Molecular recognition of a Burkholderiales cytochrome c5 family protein by a minibinder

A valine between the two cysteines of a heme-attachment motif marks this site on a cytochrome c5 family protein from Burkholderiales. Around it lie charged helical residues and several loops.

The target sequence is MTKTQSRPSISPQSITAFSPFWCGVTLAALSALTACQQPAEPGPQDEARAEQLRPQSAALAEKYERSCMVCHSRIAANAPLTGFAPAWKARLEKGMETLVRNAQQGLGSMPPGGQCADCTTEELRALVVFMAHDH

The 65-residue binder starts as SEELRLRQLKRILRSFEYQYREARKNPKYEKSLKMFVEFVENLGLSPEDLEYLKEEARKIVKRYN

The predicted pose of the binder on its target:
Amino acid sequence: MTKTQSRPSISPQSITAFSPFWCGVTLAALSALTACQQPAEPGPQDEARAEQLRPQSAALAEKYERSCMVCHSRIAANAPLTGFAPAWKARLEKGMETLVRNAQQGLGSMPPGGQCADCTTEELRALVVFMAHDH
Amino acid sequence: SEELRLRQLKRILRSFEYQYREARKNPKYEKSLKMFVEFVENLGLSPEDLEYLKEEARKIVKRYN
């Protein structure tokens, strides 16, 4: 007699032992961590990151540090934070040329020329691109 | 953080010195300097930090006059 009936019904205990062990570890923590991906407001980590970012060009980095960082690397300054793309998204929808013109002419509390008297239009554009880029 | 606060104070003074020098060369930058000073006064810095910045700014002005 070659009946194998005892094998197919096997392992209620294998299944049982596996299930409790598996359920306790995997599910809720990992799923919850991935669901909260879209903060609209910058936090301290975004500020620390903005403090570290620099244009790759040494000449642009000097102008950025001297003229832009005071406002664009601090949340308290109420300017869009460097490297924090959500803050720049609505502004970019108005067009890059509008952003550059606003930097040249001043806008609200942002002074004319972005406090960079020796910046060309091309340099201002490069600085806006740098600050608005998600690094 | 304490480090970020101190770096910001140093950055404010560097920007002030640059803008002061530019305003001395060309009066059209006097508005930008005034707006920057007002911005700093409204940042919510402690009274101690504001007084420190004022003292250092006076030293900067003296250096160029």

Computation, rather than experiment, supplies every structure and decides whether a change strengthens, weakens or maintains binding. The binder's first helix runs past that valine, target V70, and its second helix lays aromatic rings against it. Each mutant is compared with the parent sequence, the best design so far. Edits always name binder residues.

1. Q8R with Q19M makes predicted affinity fall sharply. On the first helix, binder Q8 hydrogen-bonds to the backbone of target V70, and binder Q19 to target Q115. Both edits replace a neutral amide, but the mutant has no reliable pose to show which matters.

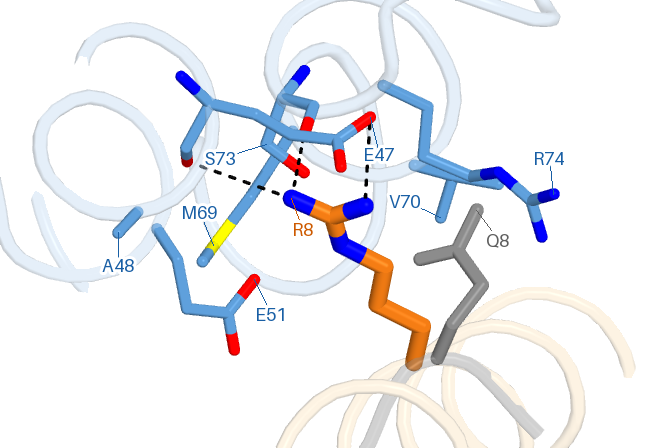
Q8R near target E51, V70 and R74, with the old side chain gray, the new one orange and target residues blue. Dashes in these pictures mark polar contacts in a single prediction; a bond that most other predictions lack is treated as absent in the text.

2. Y18D with Y29F is predicted to be severely damaging. Binder Y18 packs against target R66 and hydrogen-bonds to R66, D118 and the backbone of A117 and D118; binder Y29, on the second helix, rests on A117. No dependable complex emerges, perhaps because aspartate is too short to span Y18's partners.

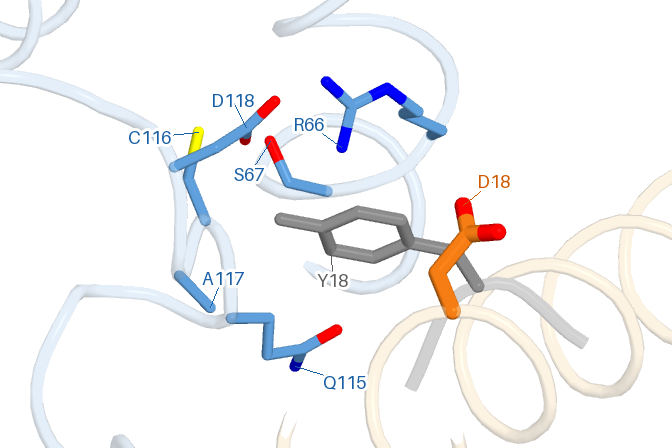
Y18D beside target R66, A117 and D118.

3. Q8L with Y18I is far inferior by the score. Neither new side chain can form the hydrogen bonds that its predecessor makes, to target V70 and to target R66, A117 and D118, respectively. That loss may explain why the mutant cannot be placed with confidence.

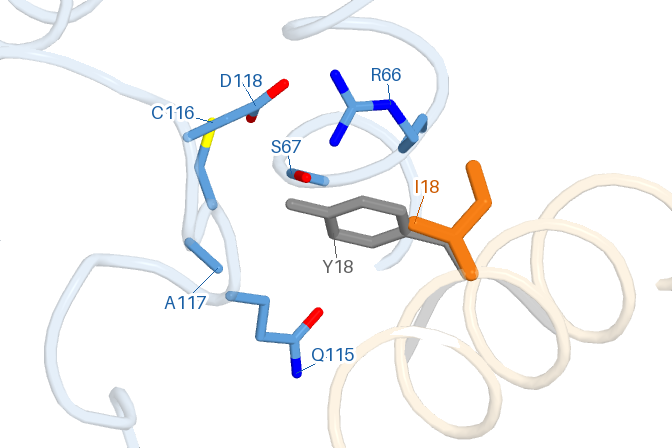
Y18I, overlaid on the earlier design's pose, near target R66, A117 and D118.

4. R5L with S15P is predicted to destabilize the complex greatly. Binder R5 only grazes target R74, whereas binder S15 hydrogen-bonds to the backbone of target R66. Proline lacks the hydroxyl and tends to disrupt helices, making it the likelier cause, although the pose is too uncertain to tell.

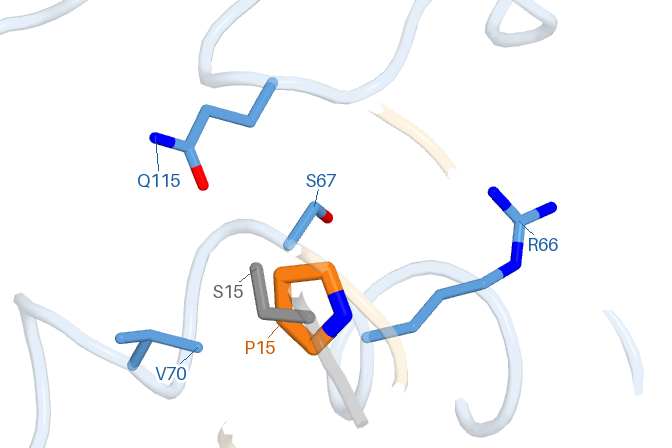
S15P near target R66, S67 and V70.

5. With Q8R and L50M, predicted affinity rises. Binder R8 trades the backbone hydrogen bond to target V70 for salt bridges to target E47 and E51, while still packing against the like-charged target R74. Binder L43 gains contact with target A76. Position 50, on the third helix, has no steady target contact before or after. The salt bridges offer a plausible explanation, though neither edit is tested alone, and they cast suspicion on Q19M in mutant 1. This becomes the parent sequence.

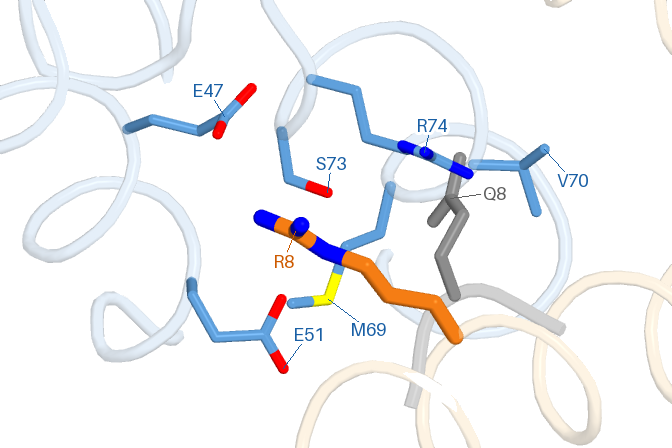
Q8R among target E47, E51, V70 and R74.

6. For Q19I with L45I, the predicted effect is strongly negative. Binder L45, in a loop, scarcely reaches target R74, while Q19 both packs on and hydrogen-bonds to target Q115. A branched hydrocarbon may suit that polar neighbor poorly, but no credible pose is available.

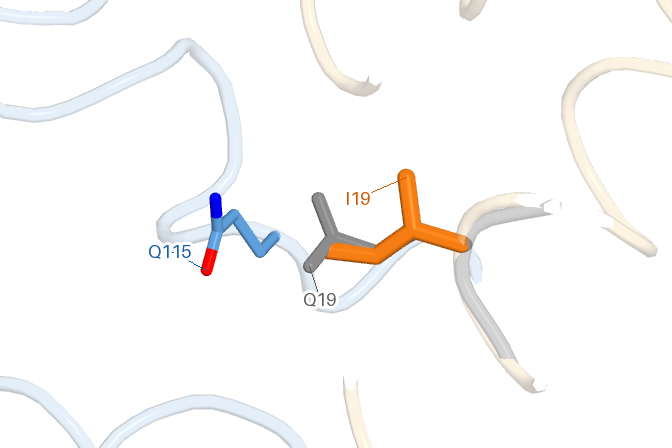
Q19I, overlaid on the earlier design's pose, beside target Q115.

7. Y18K with E22H lowers predicted affinity steeply and leaves the binding geometry unresolved. Lysine replaces the ring against target R66 with a like charge, and histidine removes an acid that rests on target A117. Either could unsettle this end of the first helix.

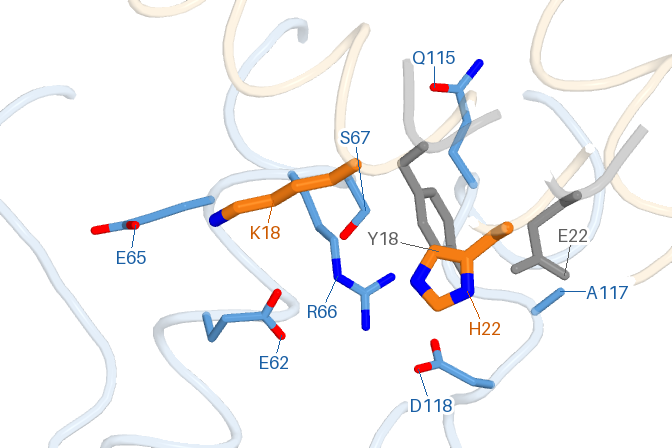
Y18K and E22H near target R66, A117 and D118.

8. R8N with Y18F is predicted to be highly damaging. Binder N8 still packs on target R74 but forms neither salt bridge. Binder F18 lies against target R66, A117 and D118 without tyrosine's hydrogen bonds, and binder Q19 loses its bond to target Q115. Packing alone appears insufficient, though the cost cannot be divided between the edits.

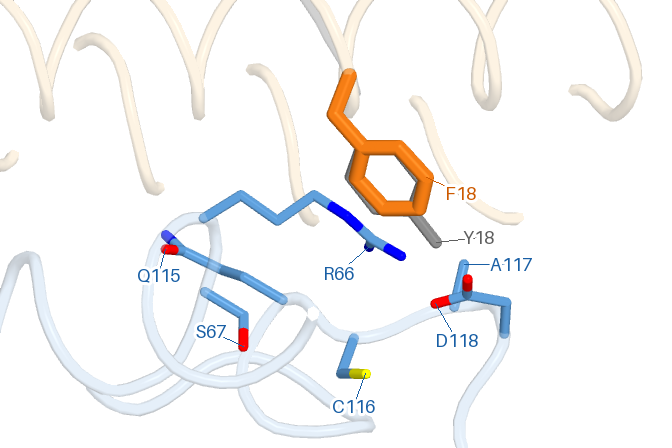
Y18F against target R66, A117 and D118.

9. S15N with Q19Y proves much inferior by the score. Both edits enlarge residues one helical turn apart, which hydrogen-bond in the parent sequence to the backbone of target R66 and to target Q115. Crowding is possible, but the mutant's placement is unreliable.

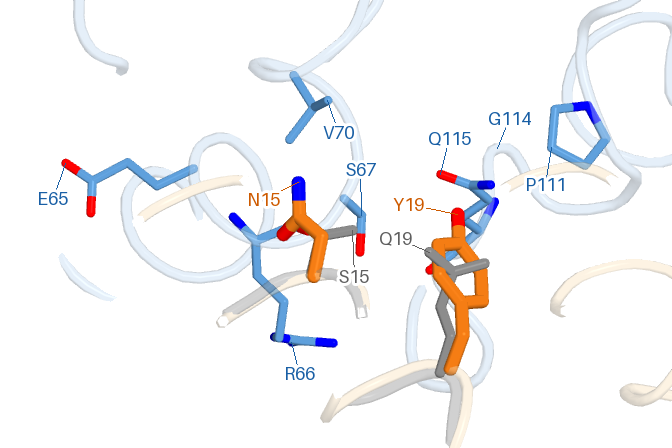
S15N and Q19Y, overlaid on the earlier design's pose, near target R66, V70 and Q115.

10. Y18D with L45A is predicted to destabilize the complex markedly. Binder D18 forms a salt bridge with target R66 but no longer reaches target A117 or D118. Binder A45 gives up a marginal contact with target R74; elsewhere, binder F39 leaves target V70 and binder R11 gains target E65. As the second Y18D mutant to fare badly, it suggests that one ion pair cannot replace the tyrosine's network.

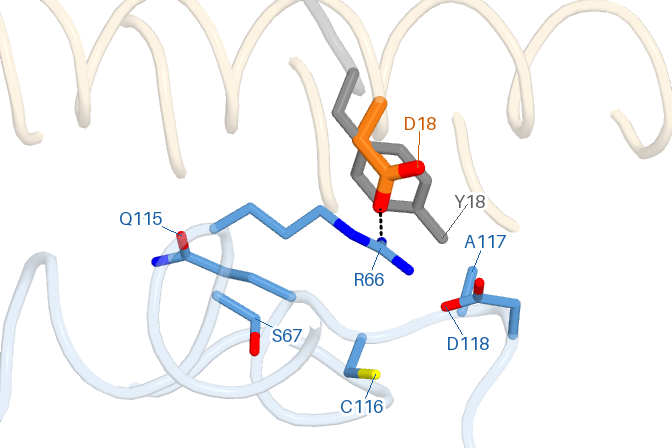
Y18D between target R66 and D118.

11. F39I with L43H has a negative predicted effect. On the second helix, I39 keeps target V70 and C71 but loses A77, while H43 moves from target A76 and A77 to V70 and R74, gaining a backbone hydrogen bond. Binder L4 loses target E51, and R8 loses target E47 and R74. New contacts with target E65 and Q115 apparently do not compensate, and the alanine patch may prefer the original hydrophobic pair.

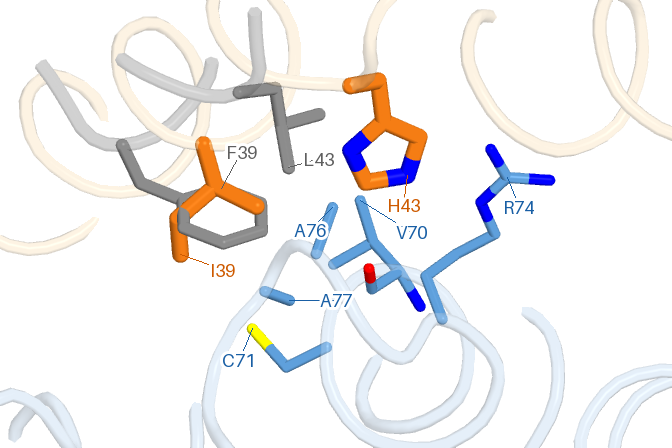
F39I and L43H near target V70, C71, R74, A76 and A77.

12. Predicted affinity falls heavily with R7Q and R11L. Both binder arginines form salt bridges with target E51 in the parent sequence. Q7 makes no lasting contact, and L11 packs on target E65 and M69 instead of M69 and V70; binder L43 also loses target A76. Removing a like charge near target R54 seemingly cannot repay two lost salt bridges.

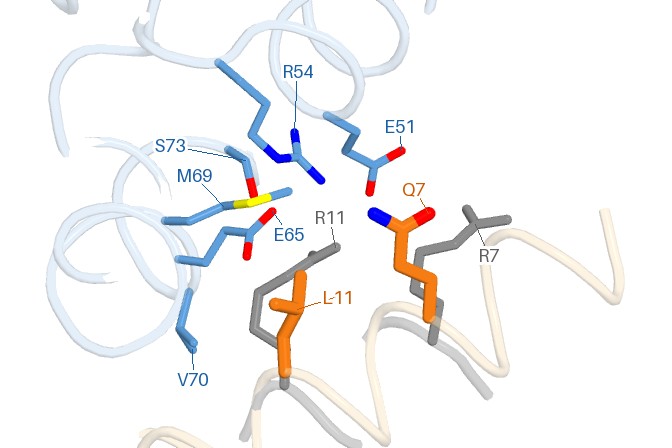
R11L and R7Q near target E51, R54, E65, M69 and V70.

13. L4K with F36Q is far inferior by the score, and no convincing pose results. Binder L4 packs on target E51, and binder F36 on target V70 and Q115. Lysine could in principle pair with the glutamate, so losing the ring over the valine seems the likelier liability.

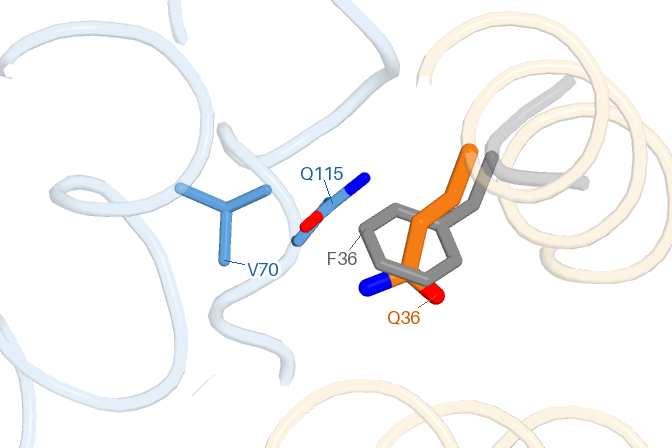
F36Q beside target V70 and Q115.

14. R21E with K31E is predicted to be advantageous. Neither position, on the first and second helices respectively, touches the target steadily before or after, so contacts do not explain the gain. Two charge reversals may ease repulsion within a binder rich in basic residues. Both edits pass into the parent sequence.

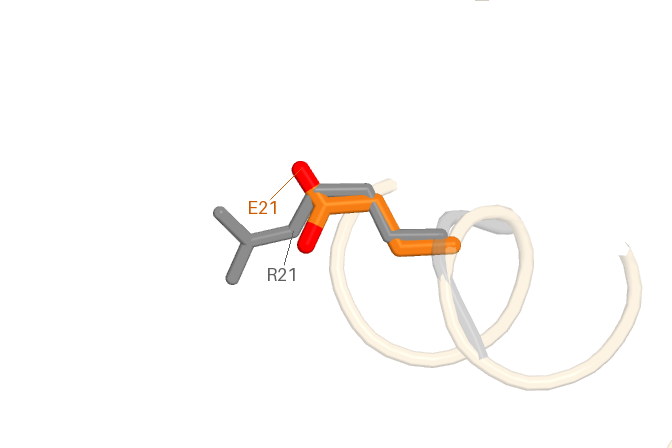
R21E, with no target residue close enough to be drawn.

15. R8W with Q19W causes a large fall in predicted affinity. Binder W8 bonds to the backbone of target V70 and packs on R74 but forms no salt bridges, and W19 leaves target Q115 for A117. The binder shifts: despite a few new contacts, R14 loses target E62 and Y18 loses its bonds to the target's A117 and D118 backbone. The bulky rings probably pull neighboring residues out of register.

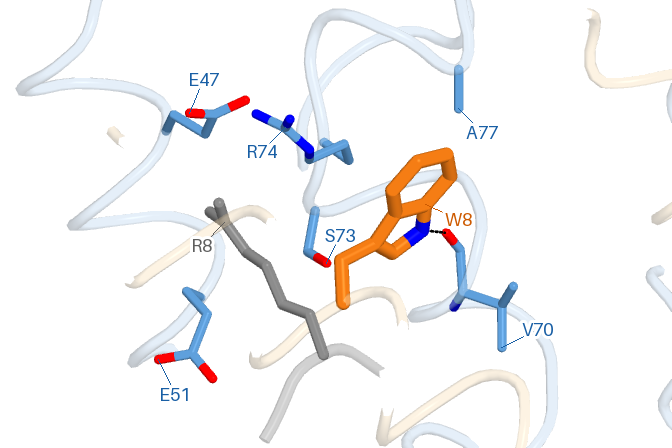
R8W near target E47, E51, V70 and R74.

16. Q19N with K54R is predicted to be tolerated, scoring about level with the parent sequence, which is retained. Binder N19 only brushes target Q115, and binder position 54, on the third helix, still lacks steady contact. The hydrogen bond at 19 thus seems dispensable, and the earlier replacements there may have suffered from shape, hydrophobicity or their accompanying edits.

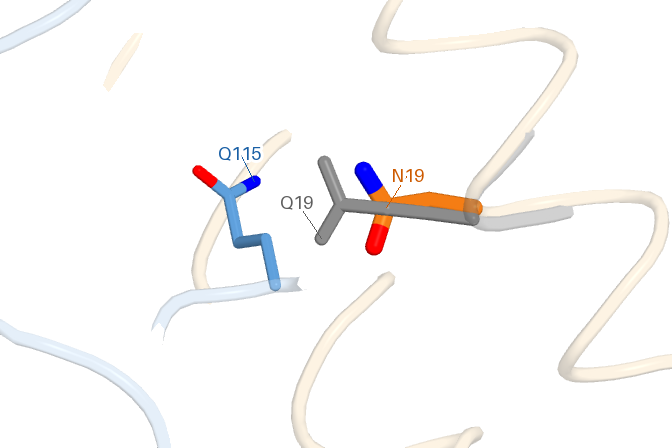
Q19N beside target Q115.

The best design is mutant 14, carrying Q8R, R21E, K31E and L50M. It is far superior to the start by the score, and its interface is predicted with confidence.

Its sequence is SEELRLRRLKRILRSFEYQYEEARKNPKYEESLKMFVEFVENLGLSPEDMEYLKEEARKIVKRYN

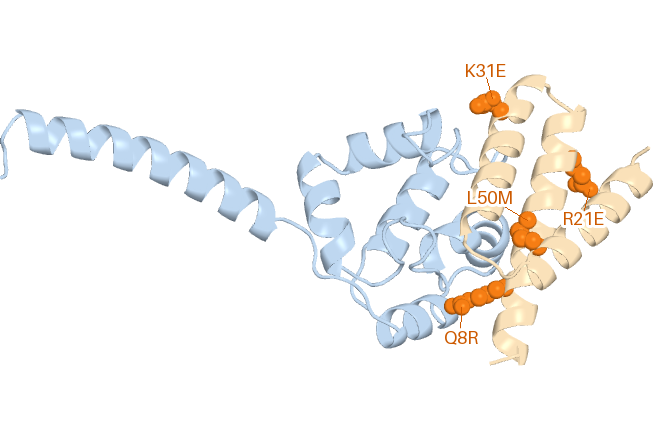
The whole final complex, with the target pale blue, the binder pale orange and side chains that differ from the start as orange spheres.

Although edits were only tested in pairs, the predictions favor a consistent pattern. Binder arginines at 7, 8 and 11 converge on target E51, with R8 also reaching E47, while binder R14 pairs with target E62 and E65. Tyrosine at 18 links target R66 to A117 and D118, flanked by a small serine at 15 and an amide, glutamine or asparagine, at 19. On the second helix, phenylalanines at 36 and 39 cover target V70, and leucine at 43 meets target A76. Acids at 21 and 31, away from the interface, are favored as a pair. The predictions disfavor neutralizing the arginine cluster, replacing Y18, placing proline in the first helix, putting bulky or hydrophobic groups at 19, and making the second helix's hydrophobic face smaller or more polar.